The target was superoxide dismutase from Burkholderiaceae.

Target sequence: MKYLALLELGPDQQISALGPHLLCEEIAVWDAYRRGALREMYFQKDPLVVSLVLEAADTEAVRSELAKLPLIGHELLQARIVTMGPWLPLEKLFDKNLLKDNEHE

Starting minibinder sequence: MSEEEFGEDEVFEYFEFLFAFIKIARALGATNLDIDDIKELYEVWKNGSFEDFLRRFLEIIRRKQ

Backbone model:
């Protein structure tokens, strides 16, 4: 099951404080990818948001994976787990639209 | 030592690297990189073109066979 985690600076933290931990973070991110837990990663600069697409059994497993990341463990970033709603995947909606377009000509 | 000063721009560049690195690693099926390989790819990312980065990435993967 896929989850979205949004990572933002922790309270009273500065972006420059991340610097000393970036190598260890890369190692942990690589390990998460290699194990299949991390699928995709996106970055927003202003405000700083790191978006992770994670593969996990449930939200507890997501929190366990996030806790392995040094930036989370040192409380430099905080994570919010975004619950996927009950709405349909985009591919399913796209397929319906293709059928509707064919009907309308 | 002088490279230990992290401005906001360097942190942002690092995240851009990490995004590209993971996406390409997944596309190539790479699973056997060590810390020195990743550090080298970051240096190529900073100092070269995207083509230089991709070329070096492929060379490292071939070397690991």

Nothing was measured in a laboratory: all structures and outcomes here are computed predictions.

## Design 1: F19H

With F19H in the binder's first helix, predicted binding rose relative to the starting design. The phenylalanine had rested against target M41 and Y42, both in a strand, whereas the histidine kept only Y42. A smaller, more polar ring may have suited the edge of the strand, although the contacts alone did not explain the gain. This design became the incumbent, the best so far.

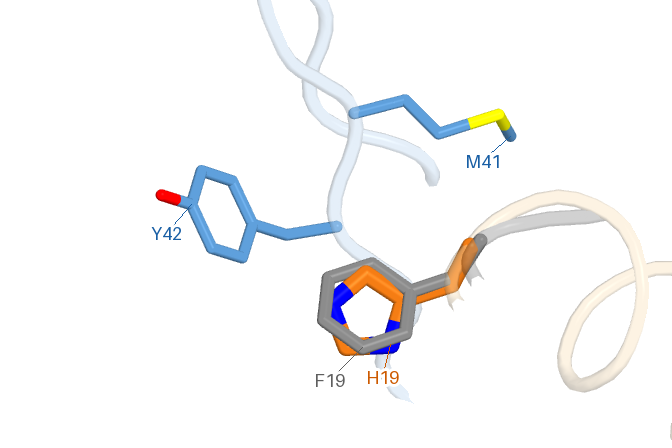
Binder change F19H beside target M41 and Y42, with the old side chain in gray, the new one in orange and the target's residues in blue. Each close-up shows one of several predicted models, with close polar atoms joined by dashes; the description keeps to bonds found in a majority of the models.

## Design 2: F15V

In the F15V variant, predicted recognition of the target was far poorer. F15, in the binder's first helix, had occupied a hydrophobic pocket formed by target L18, M41, F43, L48, V50 and L71. With valine, the binder could not be placed on the target with confidence. The short, branched side chain probably left much of the pocket empty, and F15 was retained.

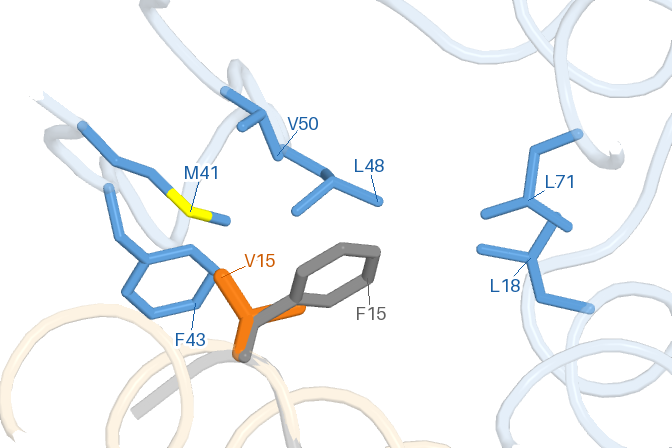
Binder change F15V with target L18, M41, F43, L48, V50 and L71.

## Design 3: F15K

F15K was predicted to be highly unfavorable for binding, and again no reliable bound arrangement emerged. Lysine has more reach than valine, but it is slender and ends in a charge. It presumably could not replace a broad ring among the target's nonpolar side chains, where burying that charge would also be costly. The incumbent stood.

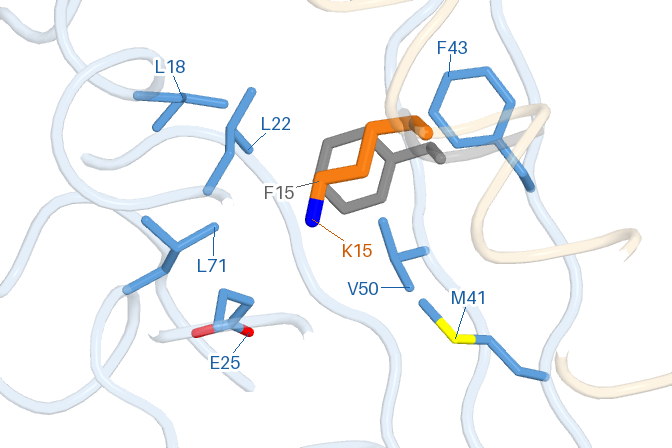
Binder change F15K with target L18, L22, E25, M41, F43, V50 and L71.

## Design 4: Y14F

When Y14F was tried in the first helix, modelled binding rose sharply. The tyrosine had lain against target L22 and E26 and hydrogen-bonded to E26. Phenylalanine gave up that bond but kept both packing partners and added target E25, while binder L18 regained a contact with target V29.

A hydroxyl must shed water to enter an interface, and its hydrogen bond does not always repay the cost. Without it, the ring may also have settled more snugly along the target's helix. The variant became the incumbent, carrying H19 and F14.

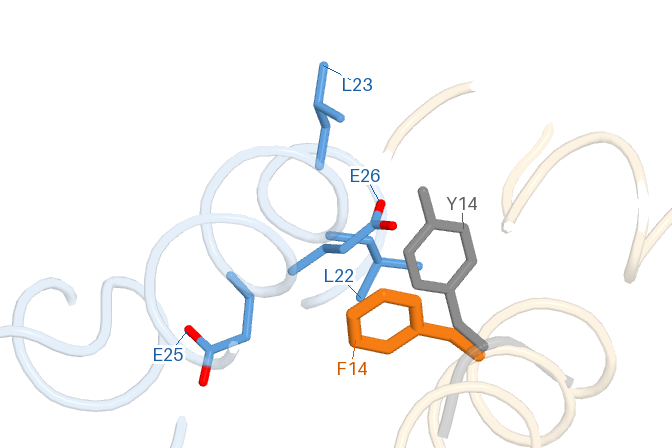
Binder change Y14F with target L22, L23, E25 and E26.

## Design 5: A30G

In the A30G variant, computed recognition was poorer than the incumbent's. A30, in the loop after the binder's first helix, had made a backbone hydrogen bond to target Y33. Glycine held no lasting contact, and binder L33 also lost its backbone bond to target W30. The flexibility of glycine probably loosened the loop, showing how a side chain can matter even where the backbone makes the contact. The change was dropped.

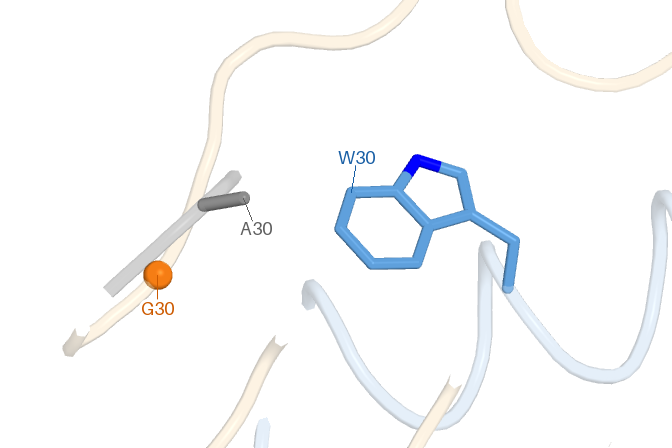
Binder change A30G near target W30.

## Design 6: E16I

E16I was unfavorable for predicted binding. Both glutamate and isoleucine at this first-helix position lay against target F43, and binder F15 even recovered a contact with target M41. The contacts therefore did not account for the decline, but a more hydrophobic neighbor for F43 brought no advantage here. E16 stayed.

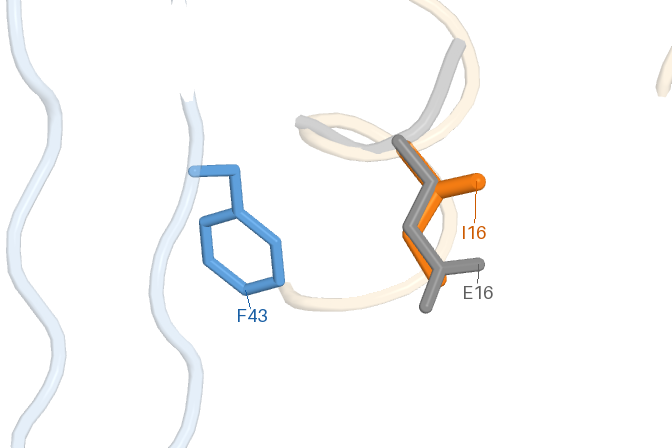
Binder change E16I beside target F43.

## Design 7: T31Y

With T31Y in the binder's loop, binding held steady in the model. Threonine had only grazed target W30 and R34, whereas tyrosine lay against target Y33 and R34. Binder R26 also gained a contact with target E40. Added contact at this margin of the interface apparently counted for little, and the incumbent was kept.

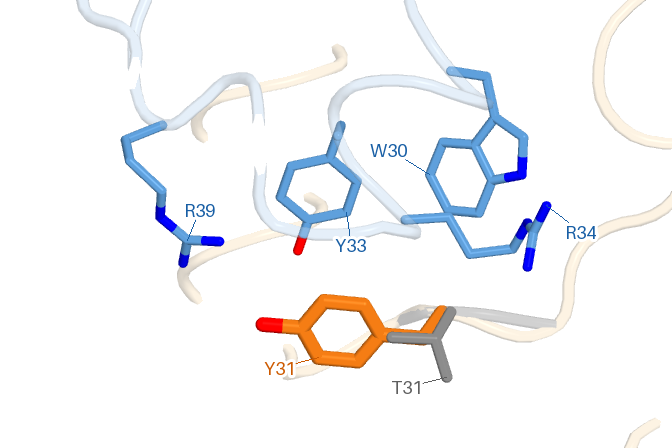
Binder change T31Y with target W30, Y33, R34 and R39.

## Design 8: N32W and L33F

In the variant combining N32W and L33F, predicted recognition was much poorer. The contacts of these loop residues scarcely changed: binder position 32 still brushed target W30, and position 33 kept both its packing and its backbone hydrogen bond there. Two bulky rings may have strained the loop, but the contacts offered no explanation, and neither change could be blamed individually. Both were discarded.

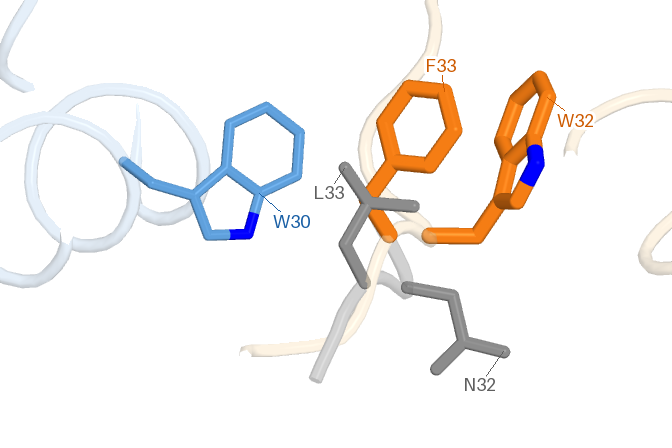
Binder changes N32W and L33F near target W30.

## Design 9: F14Y and T31V

Together, F14Y and T31V were predicted to be strongly unfavorable for binding. The restored tyrosine formed hydrogen bonds with target L22 and E26 but lost the contact with target E25. Valine, like threonine before it, only skimmed target W30 and R34. Binder R26 also lost a hydrogen bond to the backbone of target R39.

Since Design 4 had isolated a large preference for phenylalanine over tyrosine, F14Y was the likelier cause, although a contribution from T31V could not be excluded. Neither change was kept.

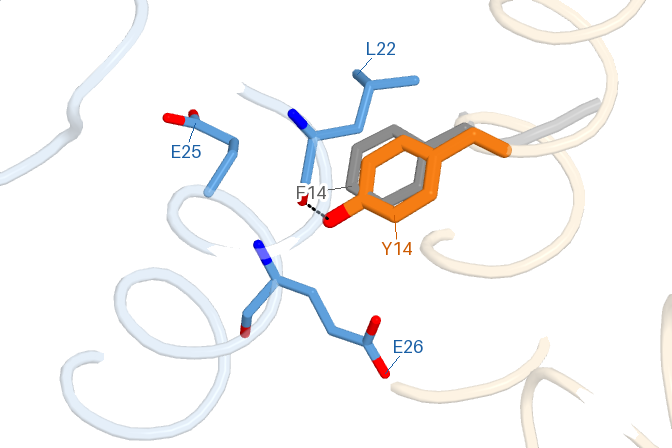
Binder change F14Y with target L22, E25 and E26.

## Design 10: I22L

When I22L was tried in the first helix, predicted binding dropped. Isoleucine had touched target V29, Y33 and M41, while leucine, with its branch farther from the backbone, missed M41. Binder H19 gained a backbone hydrogen bond to target M41, and binder R26 lost one to target R39. The altered shape may have shifted the local fit in this setting. The incumbent retained I22.

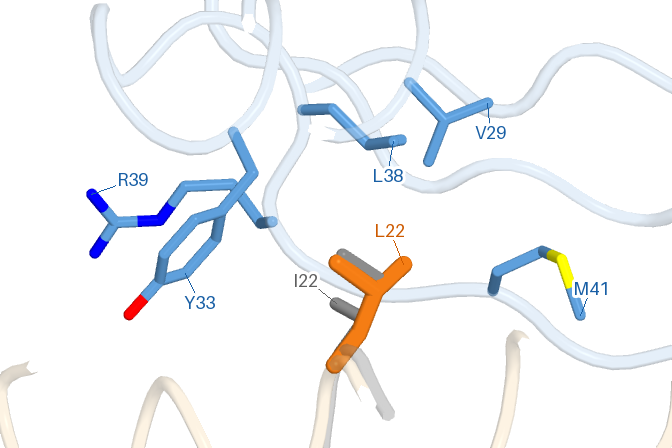
Binder change I22L with target V29, Y33, L38, R39 and M41.

## Design 11: F15M

In the F15M variant, modelled recognition was far weaker. The incumbent's phenylalanine had reached target L18, F43, L48, V50 and L71, but methionine contacted only F43 and V50. The neighboring binder F14 also lost target E25. A flexible nonpolar chain could thus enter the pocket, but apparently could not span it as the ring did. F15 remained.

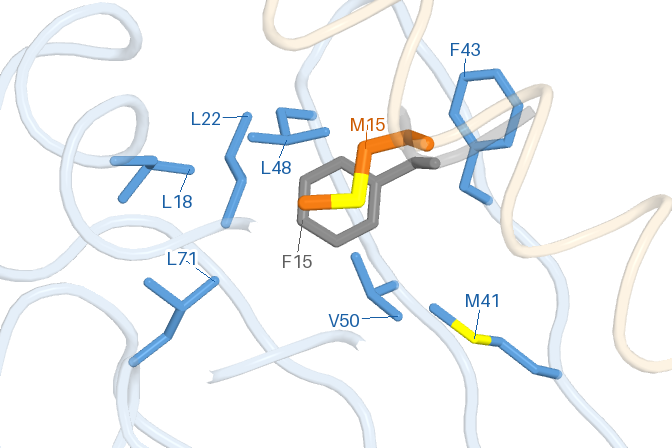
Binder change F15M with target L18, L22, M41, F43, L48, V50 and L71.

## Design 12: I38L

I38L, in the binder's second helix, was favorable for predicted binding. Leucine kept the isoleucine's contacts with target E26 and W30 and extended to target I27. Meanwhile, binder R26 gained a contact with target E40 and lost its bond to the backbone of target R39. Moving the branch outward probably improved the fit against this largely nonpolar stretch of target helix. L38 joined H19 and F14 in the new incumbent.

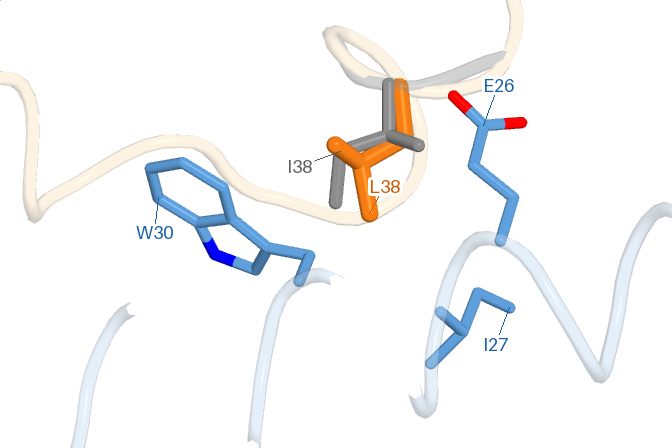
Binder change I38L with target E26, I27 and W30.

## Design 13: I22L with L38 present

When I22L was tried on the new incumbent, computed binding stayed about level. Leucine again kept target V29 and Y33 and missed M41. Binder A25 lost its backbone hydrogen bond to target Y33, while binder R26 no longer sat close to the like-charged target R39, so a loss and a relief may have offset each other. The missing M41 contact was thus not enough by itself to explain Design 10. I22 was kept.

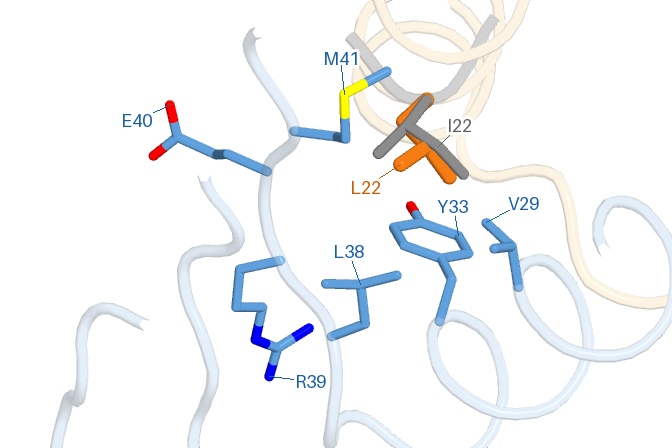
Binder change I22L with target V29, Y33, L38, R39, E40 and M41.

## Design 14: E10L and A30V

In the variant carrying E10L and A30V, predicted recognition was better. In the first helix, leucine lay against target L22 as glutamate had, but offered a wholly nonpolar surface. In the loop, valine preserved the backbone hydrogen bond to target Y33 and added packing against target W30.

Nearby, binder F21, A25 and T31 gained contacts with target E26, W30 and Y33, respectively, while binder L33 lost its backbone bond to target W30 and binder L38 lost target E26. Better hydrophobic matching at either site could have helped, and the credit could not be divided. Both changes passed into the incumbent.

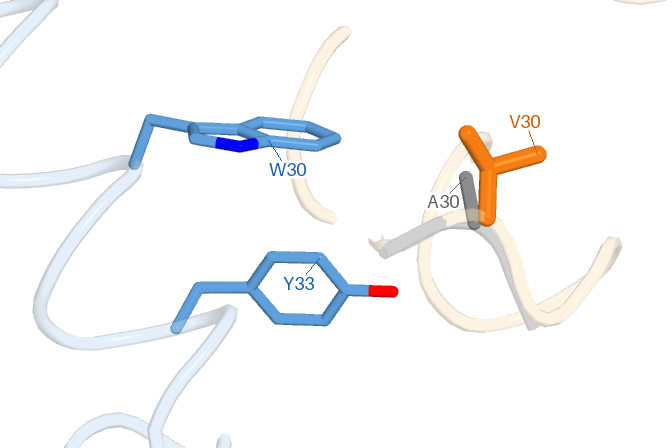
Binder change A30V with target W30 and Y33.

## Design 15: F12Y

F12Y was neutral for predicted binding. Either ring at this first-helix position lay against target I15, K45 and L48. The added hydroxyl was tolerated here, unlike at binder position 14, perhaps because it could remain exposed to water beside the target's loop. The incumbent kept F12.

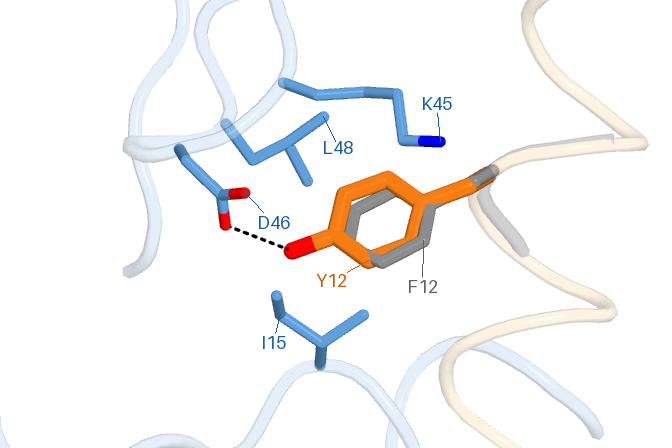
Binder change F12Y with target I15, K45, D46 and L48.

## Design 16: F15L

With F15L, modelled binding dropped steeply. Phenylalanine had been seated among target L18, F43, L48, V50 and L71, whereas the leucine variant had no dependable position on the target. Taken with valine, lysine and methionine, this suggested that the pocket needed the size and flat shape of a ring as well as hydrophobicity. The change was rejected.

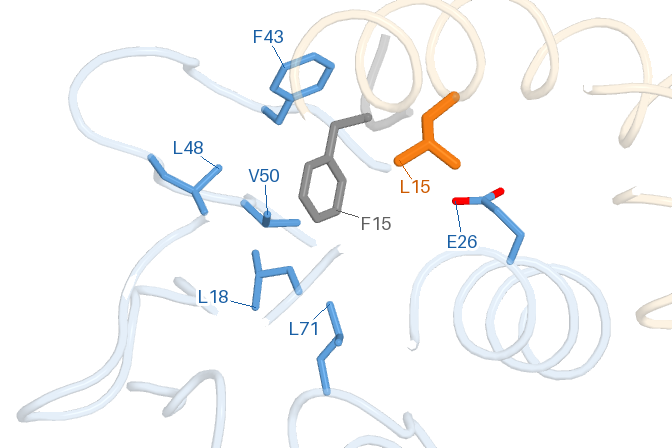
Binder change F15L with target L18, E26, F43, L48, V50 and L71.

## Design 17: F6E

In the F6E variant, predicted recognition was intact. F6, in the loop before the binder's first helix, had touched target G19 and L22 in the starting design but had no persistent contact in the incumbent. Glutamate had none either, which probably explained why so different a side chain was tolerated, despite some reshuffled contacts elsewhere. The incumbent was unchanged.

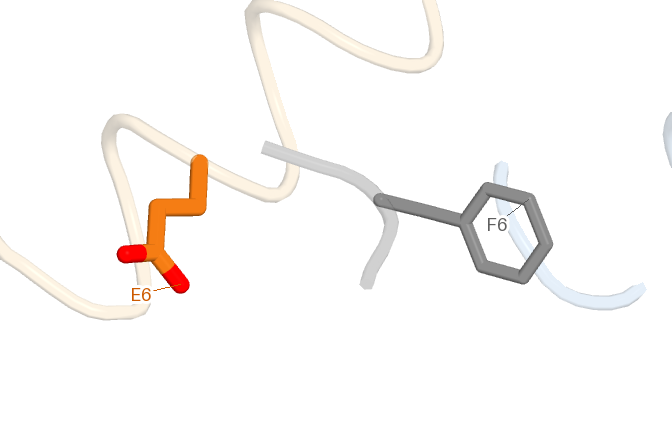
Binder change F6E, with the old binder laid onto the new pose and no target residue close enough to be drawn.

## Design 18: F14L

F14L was predicted to be very unfavorable for binding. Phenylalanine had covered target L22, E25 and E26, but leucine reached only L22. Binder F21, V30 and T31 also lost contacts, and a new salt bridge between binder E16 and target K45 did not compensate. Given the tyrosine results, this site appeared to need a ring's breadth without a hydroxyl. F14 was retained.

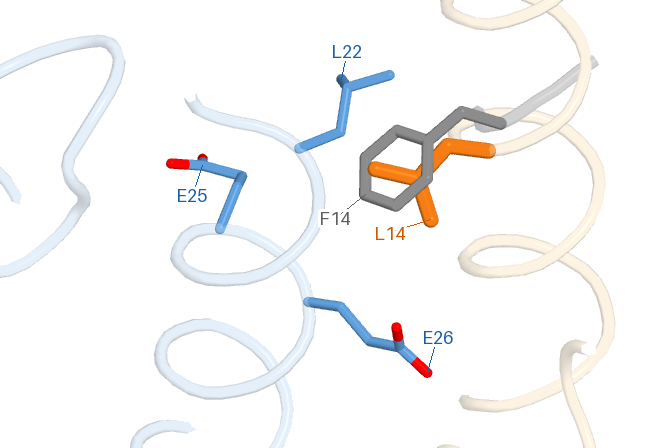
Binder change F14L with target L22, E25 and E26.

## The resulting binder

The best overall was Design 14, which combined E10L, Y14F, F19H, A30V and I38L. Its interface was modelled with confidence, and its predicted binding was far better than that of the starting design.

Final sequence: MSEEEFGEDLVFEFFEFLHAFIKIARALGVTNLDIDDLKELYEVWKNGSFEDFLRRFLEIIRRKQ

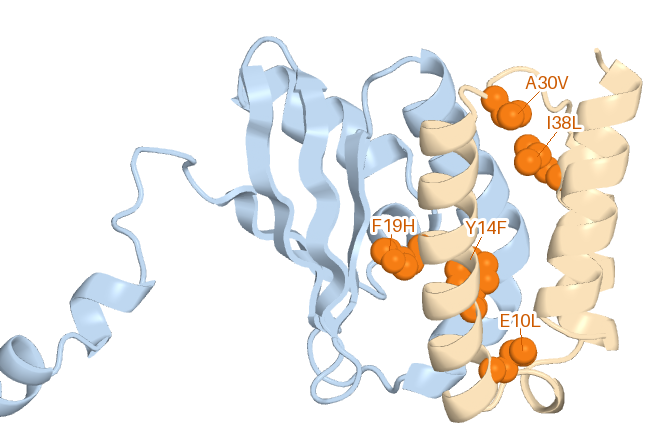
The whole final complex, with the target in pale blue, the binder in pale orange and the side chains that differ from the start as orange spheres.

The predictions favored a binder anchored by two adjacent phenylalanines: F15 in the pocket of target L18, F43, L48, V50 and L71, and F14 across target L22, E25 and E26. Around them, they favored binder H19 beside target M41 and Y42, binder L38 against target I27 and W30, and, as a pair, binder L10 and V30 against target L22 and W30. Isoleucine at binder position 22 did at least as well as leucine, and glutamate at 16 did better than isoleucine. Binder positions 6, 12 and 31 tolerated the single changes tried.

The predictions argued against aliphatic or charged replacements at binder position 15, tyrosine or leucine at 14, glycine at 30, and paired bulky rings at 32 and 33. Overall, they favored side chains shaped to the target's nonpolar surfaces over simply adding bulk or hydrogen bonds.